A site that mixes exposed backbone, nonpolar side chains and scattered charges poses a chemical problem: a binder must cover the greasy surface without stranding polar groups away from water. The target here, a DUF861 domain-containing protein from Rhodospirillales, presented such a site across several strands and loops. The binder was a 63-residue minibinder that faced it with two helices. All structures were predicted, and every change in binding was computed from those structures, not measured.

Target sequence: MASKKLVRMSKDGPAGKGLKQGGVTTLGKVIAGNPVESAHNYFTDKSGKFMTGVWECQKGTLKLGSYPFDEFCHILAGEVHITDQRGNTEIFKKGDTFSIAKGFKGTWHMPRTVRKFYTIYLDKAA

Starting binder sequence: GLEGLTRDEIYTAQYRAFVRESKLQNQLGAIADKPGSPKYKRLDRQYAAARAAFKAARDKLEQ

A model of the two together, with the target as the first chain:
Amino acid sequence: MASKKLVRMSKDGPAGKGLKQGGVTTLGKVIAGNPVESAHNYFTDKSGKFMTGVWECQKGTLKLGSYPFDEFCHILAGEVHITDQRGNTEIFKKGDTFSIAKGFKGTWHMPRTVRKFYTIYLDKAA
Amino acid sequence: GLEGLTRDEIYTAQYRAFVRESKLQNQLGAIADKPGSPKYKRLDRQYAAARAAFKAARDKLEQ
């Protein structure tokens, strides 16, 4: 059947039945902890450039060398400490929103399990 | 492989791997009650391959 044009996003996964565990996150190089991620992608547009979903990750620290996409994040639980190349740290907690741009370099530190809604835009114009 | 690709082409490869990974993740979630089934095992292998492709592109971009 054709893709739905209106999609409800639950923080607890489709029909509230949890998120698919995906193993240790591949979004960055792990430098501390064992950050096992789980997620569900609720919507992807026809072009594949726009995706929305929910993501959860266990505590740990990632080195981000070149973040892969432009992303809007809304923190649902836990917190993330993001440090840039100059050493400046921002802390985002439950209820906070932020954007992280493709190519960002720094660290992504999760002192406890974090859950977020995301929207990802991928510029793939060659 | 990624040999000879521009950074933009590597980002594109990484993106394609992520979209593929995302689709497979949802499919596995829909049959998570049958993890030993042939379908689950096939999709899981494809999922692992997409994750590996994503990681390889990430590593190349960070060189």

Each mutant was made from, and compared with, the best design so far, called the reference.

## Mutant 1: G29S

G29S, in helix 1, was predicted to leave binding essentially unchanged. The glycine had only grazed target Lys20, and the serine made similarly faint contact with target His40. The added hydroxyl found no steady partner, and the starting design remained the reference.

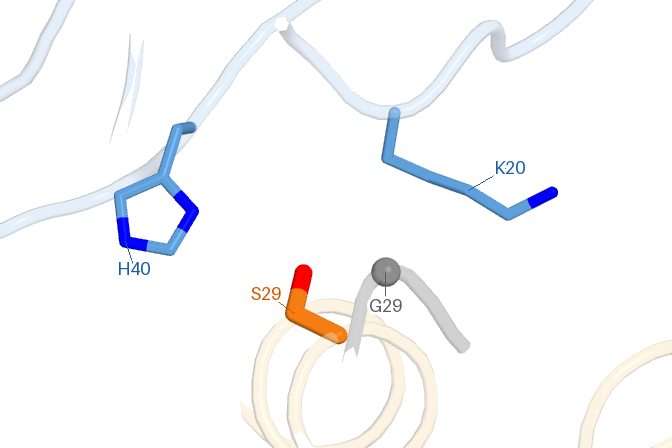
G29S near target Lys20 and His40, with the old residue in gray, the new one in orange and target residues in blue. In every panel, a dashed line is a polar contact in that particular model; the description keeps to bonds found in a majority of the models.

## Mutant 2: Y40W

Y40W, in helix 2, made no appreciable difference to predicted binding and was not kept. The tyrosine had brushed target Lys20, whereas the larger tryptophan held no lasting contact with the target.

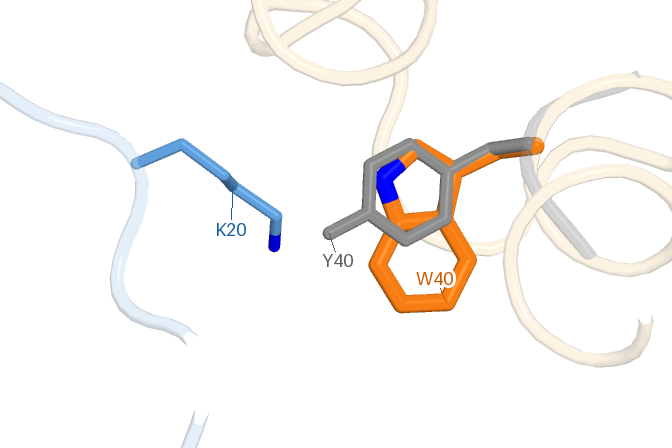
Y40W beside target Lys20.

## Mutant 3: F18D

F18D, in helix 1, was predicted to weaken binding greatly and was rejected. The phenylalanine had rested against a hydrophobic cluster of target Met51, Phe69 and Ile120. The mutant could not be placed reliably on the target, so its contacts were unknown. A short, charged aspartate probably both left the cluster uncovered and resisted burial against it.

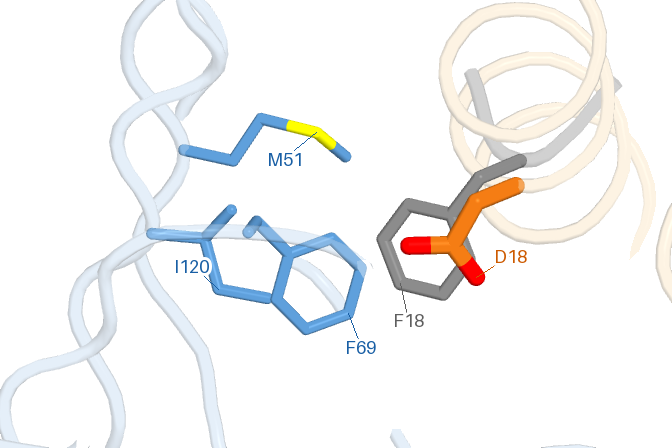
F18D laid onto the reference pose, with target Met51, Phe69 and Ile120.

## Mutant 4: L61Q

Predicted binding held steady with L61Q, near the end of helix 2. The leucine had no persistent target contact, and the glutamine just reached target Ser66. Elsewhere, binder Asp8 met target Ala126 and binder Gln14 met target Pro68, without evident benefit. Leucine was retained.

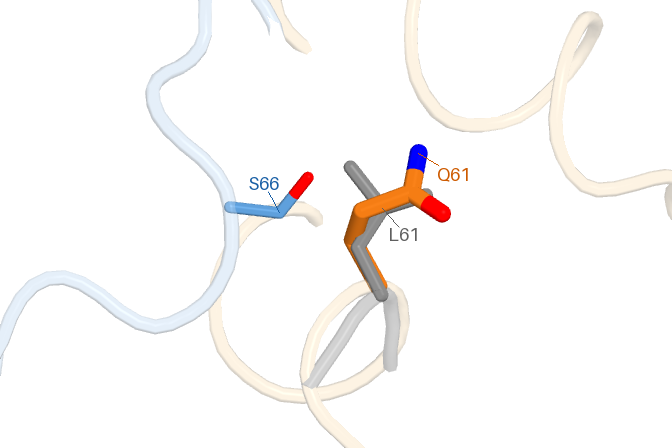
L61Q beside target Ser66.

## Mutant 5: Y15W

Y15W, in helix 1, was predicted to be neutral and was not adopted. Both aromatic side chains hydrogen-bonded to the backbone of target Gly48 and lay against that residue and target Leu122. Tryptophan traded contact with target Lys124 for Lys49, apparently an even exchange.

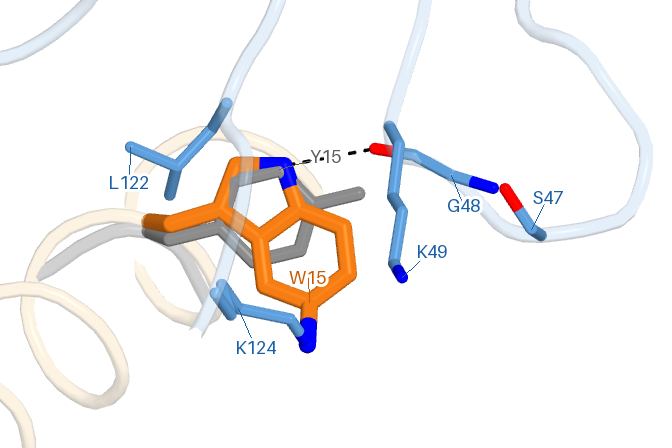
Y15W among target Ser47, Gly48, Lys49, Leu122 and Lys124.

## Mutant 6: E62F

E62F, at the end of helix 2, was predicted neither to strengthen nor to weaken binding. The glutamate had hydrogen-bonded to the backbone of target Gly65. Phenylalanine gave up that bond but spread over target Lys29, Lys63, Leu64 and Gly65, while binder Phe54 lost contact with target Leu27. The gains and losses may have cancelled, and glutamate stayed.

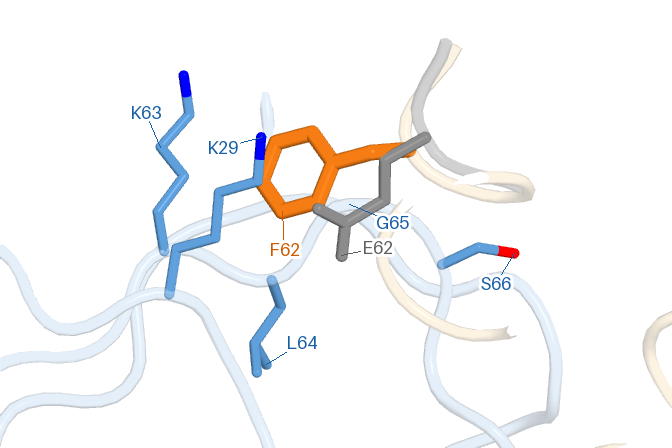
E62F with target Lys29, Lys63, Leu64, Gly65 and Ser66.

## Mutant 7: R51K

R51K, in helix 2, was predicted to strengthen binding. The arginine had formed a salt bridge with target Glu37 and hydrogen bonds to the backbone of target Gly22 and Val24. Lysine kept the salt bridge, lost those hydrogen bonds and shifted its packing from target Gly22 to Gly23 and Thr26. Its slimmer tip may have fitted this glycine-rich stretch more easily than the broad guanidinium group while supplying the same charge. This mutant became the reference.

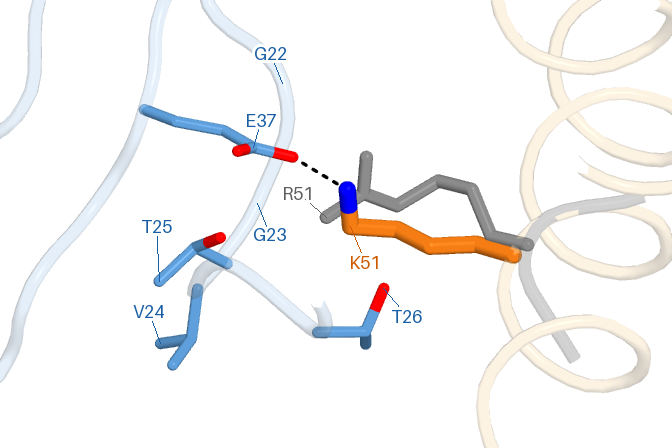
R51K with target Gly22 through Thr26 and Glu37.

## Mutant 8: Y47F

Y47F, one helical turn from binder Lys51, was predicted to strengthen binding. Either ring lay against target Gly22, whose lack of a side chain allows a close approach. In the mutant, binder Lys51 gained a hydrogen bond to the backbone of that glycine and left target Gly23, while binder Phe54 lost contact with target Phe69. The tyrosine hydroxyl had made no hydrogen bond to the target, so removing it may have lowered the cost of shedding water or let the lysine settle. Y47F was carried forward with R51K.

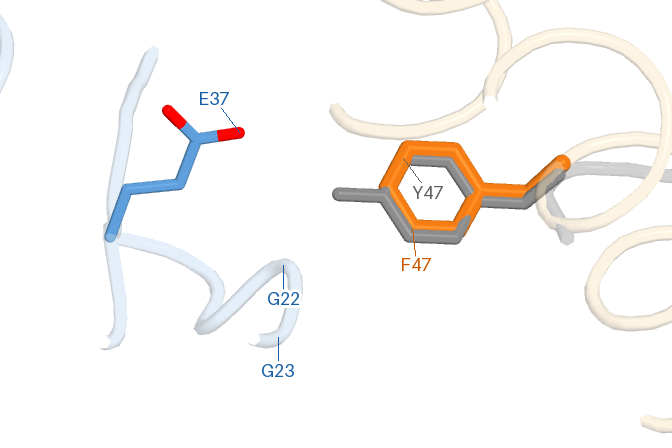
Y47F with target Gly22, Gly23 and Glu37.

## Mutant 9: L28Y

L28Y, in helix 1, was predicted to weaken binding severely and was discarded. Tyrosine lay against target Lys20 as leucine had, but nearby polar contacts suffered. Binder Gln25 lost its hydrogen bond to the backbone of target Lys20, and binder Asn26 lost both its hydrogen bond and its packing with target His40. The bulkier ring plausibly pushed this part of the helix out of position. New packing of binder Lys51 on target Gly22, and of binder Phe54 on target Phe69, did not compensate.

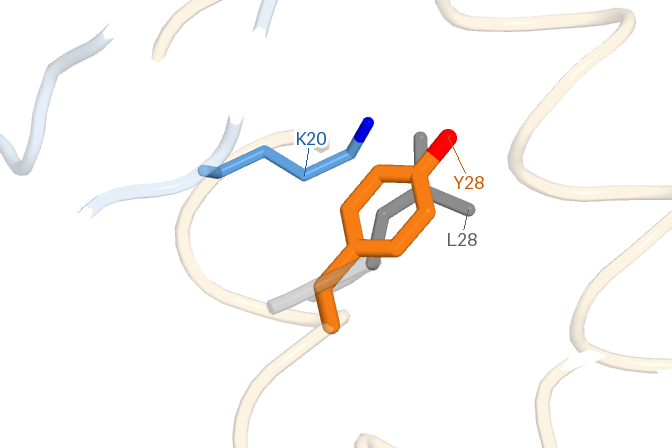
L28Y beside target Lys20.

## Mutant 10: Y40T

With Y40T, predicted binding stayed about level. In the current reference, the tyrosine both hydrogen-bonded to and leaned on target Lys20. The shorter threonine kept neither interaction, while binder Phe54 picked up target Phe69. The tyrosine's contacts therefore seemed dispensable, although the reference was left as it was.

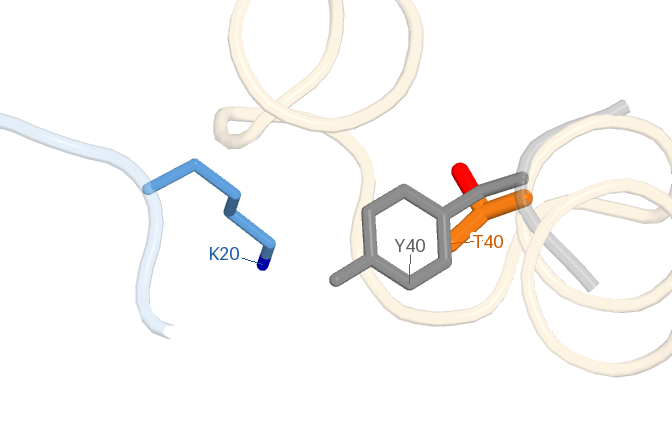
Y40T beside target Lys20.

## Mutant 11: Q14D

Q14D, in helix 1, was predicted to weaken binding and was dropped. The glutamine had packed against target Pro68, which the shorter, charged aspartate scarcely reached. On the other helix, binder Arg58 abandoned its hydrogen bonds to the backbone of target Thr26 and Gly28, instead bonding to the backbone of target Ser66 and touching Pro68. The new carboxylate may have drawn the arginine away from a more useful position.

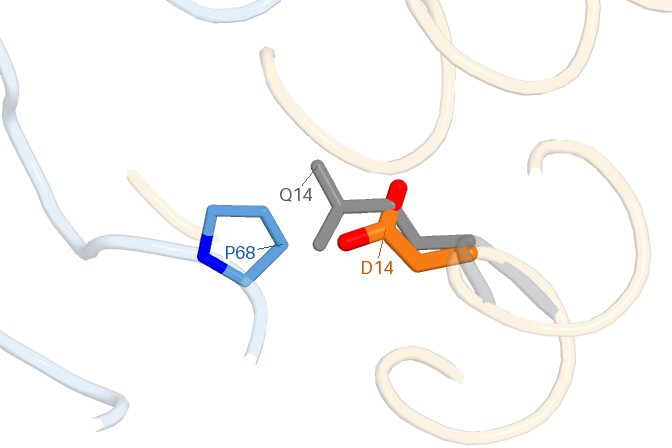
Q14D beside target Pro68.

## Mutant 12: R7L

R7L, early in helix 1, had little effect on predicted binding. The arginine had only skimmed target Ser66, and leucine made no stable contact. Target Lys29 gained packing from binder Arg58 and a salt bridge with binder Glu62, but no net advantage followed and the mutation was set aside.

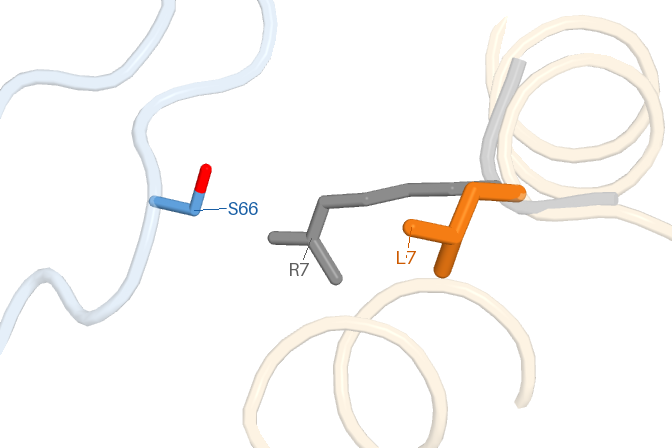
R7L near target Ser66.

## Mutant 13: R16L

No clear change in binding was predicted for R16L, in helix 1. A glancing contact with target Ala126 disappeared, and binder Phe54 gained contact with target Phe69. The position appeared peripheral, and arginine was kept.

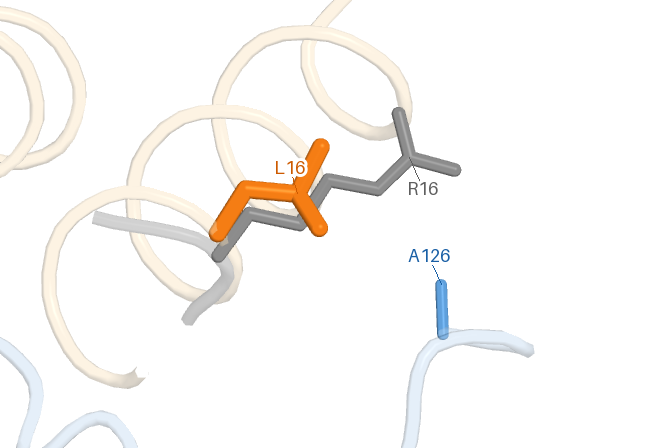
R16L near target Ala126.

## Mutant 14: Y11F

Y11F, in helix 1, left predicted binding much as it was. Removing the hydroxyl removed the side chain's ability to hydrogen-bond, as it had to target Ser66. The ring still met target Lys102 and also reached Pro68 and Ala126, while binder Glu62 gained a hydrogen bond to the backbone of target Ser66. These contacts may have offset the loss. Tyrosine remained in the reference.

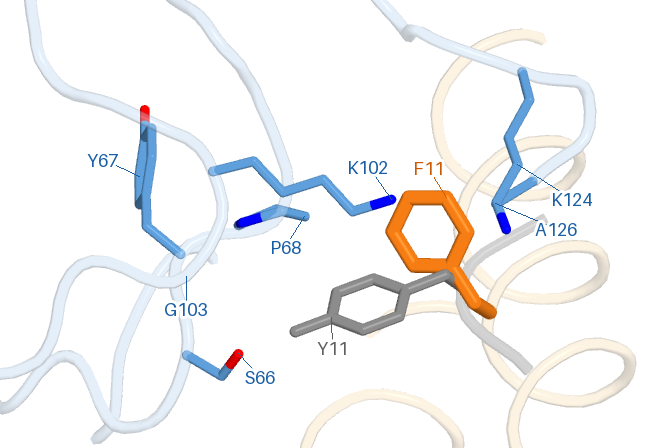
Y11F with target residues including Ser66, Pro68, Lys102 and Ala126.

## Mutant 15: L28M

L28M was predicted to weaken binding and was not kept. Methionine lay against target Lys20 just as leucine had, so the contacts did not explain the result. Together with L28Y, it suggested that a compact, branched side chain suited this position better than a longer or bulkier one.

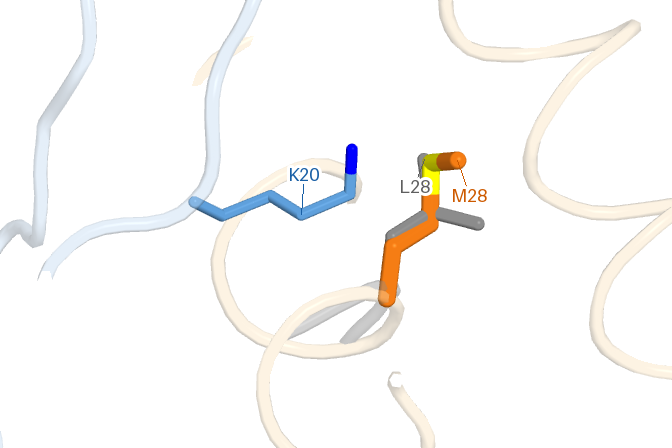
L28M beside target Lys20.

## Mutant 16: T12A

For T12A, in helix 1, predicted binding was comparable to that of the reference. The threonine had lightly touched target Lys124 and Ala126. Alanine sat against target Ala125, and binder Phe54 gained contact with target Phe69. These small adjustments seemed to matter little, and threonine stayed.

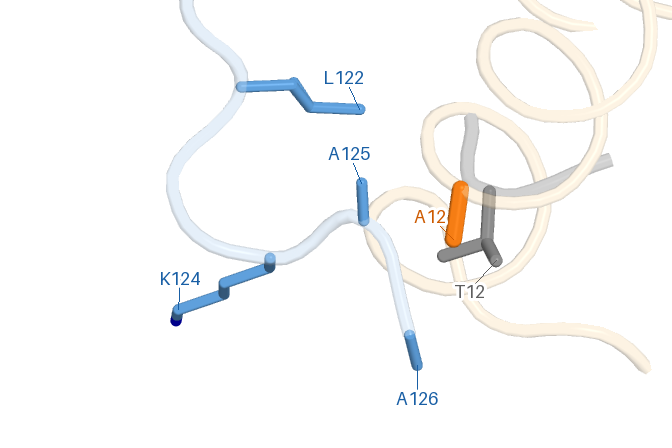
T12A with target Leu122, Lys124, Ala125 and Ala126.

## Mutant 17: Y15L

Y15L was predicted to strengthen binding and was adopted. The tyrosine had hydrogen-bonded to the backbone of target Gly48 and packed against target Gly48, Phe69, Leu122 and Ala125. Leucine kept the hydrophobic contacts with target Phe69 and Leu122, released the others and added Lys124. Binder Tyr11 also gained target Asp123 and Lys124, and binder Val19 gained target Ala126. Since tryptophan had preserved the hydrogen bond to no advantage in an earlier reference, the smaller leucine may have helped by letting the target's C-terminal tail lie closer to helix 1.

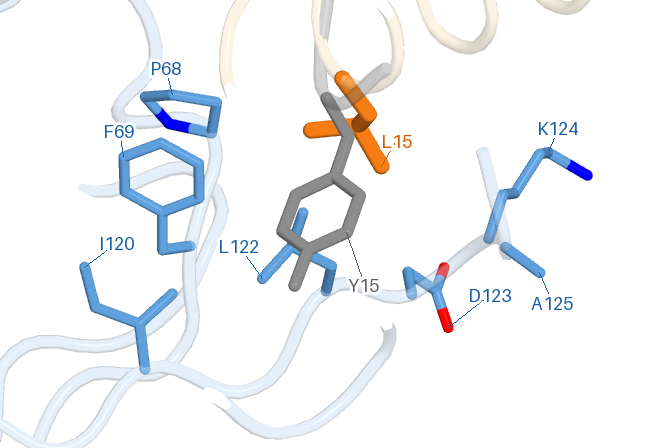
Y15L with target residues including Phe69, Leu122, Asp123, Lys124 and Ala125.

## The resulting design

The best design combined R51K, Y47F and Y15L, and was predicted to bind far more strongly than the starting design.

Final binder sequence: GLEGLTRDEIYTAQLRAFVRESKLQNQLGAIADKPGSPKYKRLDRQFAAAKAAFKAARDKLEQ

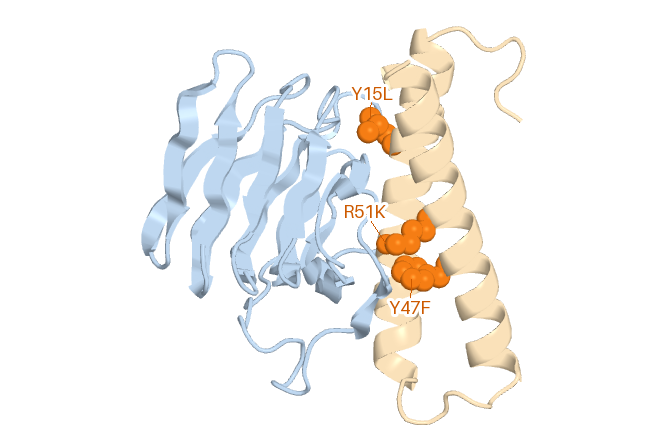
The whole final complex, with the target in pale blue, the binder in pale orange and the side chains changed by Y15L, Y47F and R51K as orange spheres.

## What the predictions favored

On helix 1, the predictions favored nonpolar side chains over the target's hydrophobic cluster: binder Phe18 against target Met51, Phe69 and Ile120, and binder Leu15, in preference to tyrosine, against target Phe69 and Leu122. Binder Gln14 covered target Pro68. Further along, binder Leu28 fitted against target Lys20 and appeared to leave room for binder Gln25 and Asn26 to hydrogen-bond to the target's Lys20 backbone and His40, respectively.

On helix 2, they favored a ring without a hydroxyl at binder position 47, over target Gly22, and lysine in preference to arginine at position 51, paired with target Glu37. Binder Phe54 covered target Thr26, Leu27 and Pro68, and binder Arg58 bonded to the backbone of target Thr26 and Gly28. Like binder Gln25 and Asn26, these two were never mutated, so their importance was inferred from contacts alone.

Binder positions 7, 11, 12, 16, 29, 40, 61 and 62 tolerated the substitutions tried without benefiting from them. The changes to avoid were aspartate at binder position 14 or especially 18, and methionine or especially tyrosine at position 28. Overall, the predictions favored keeping the hydrophobic cover and the charge pair with target Glu37 while using somewhat smaller side chains at binder positions 15, 47 and 51, even at the cost of a hydrogen bond.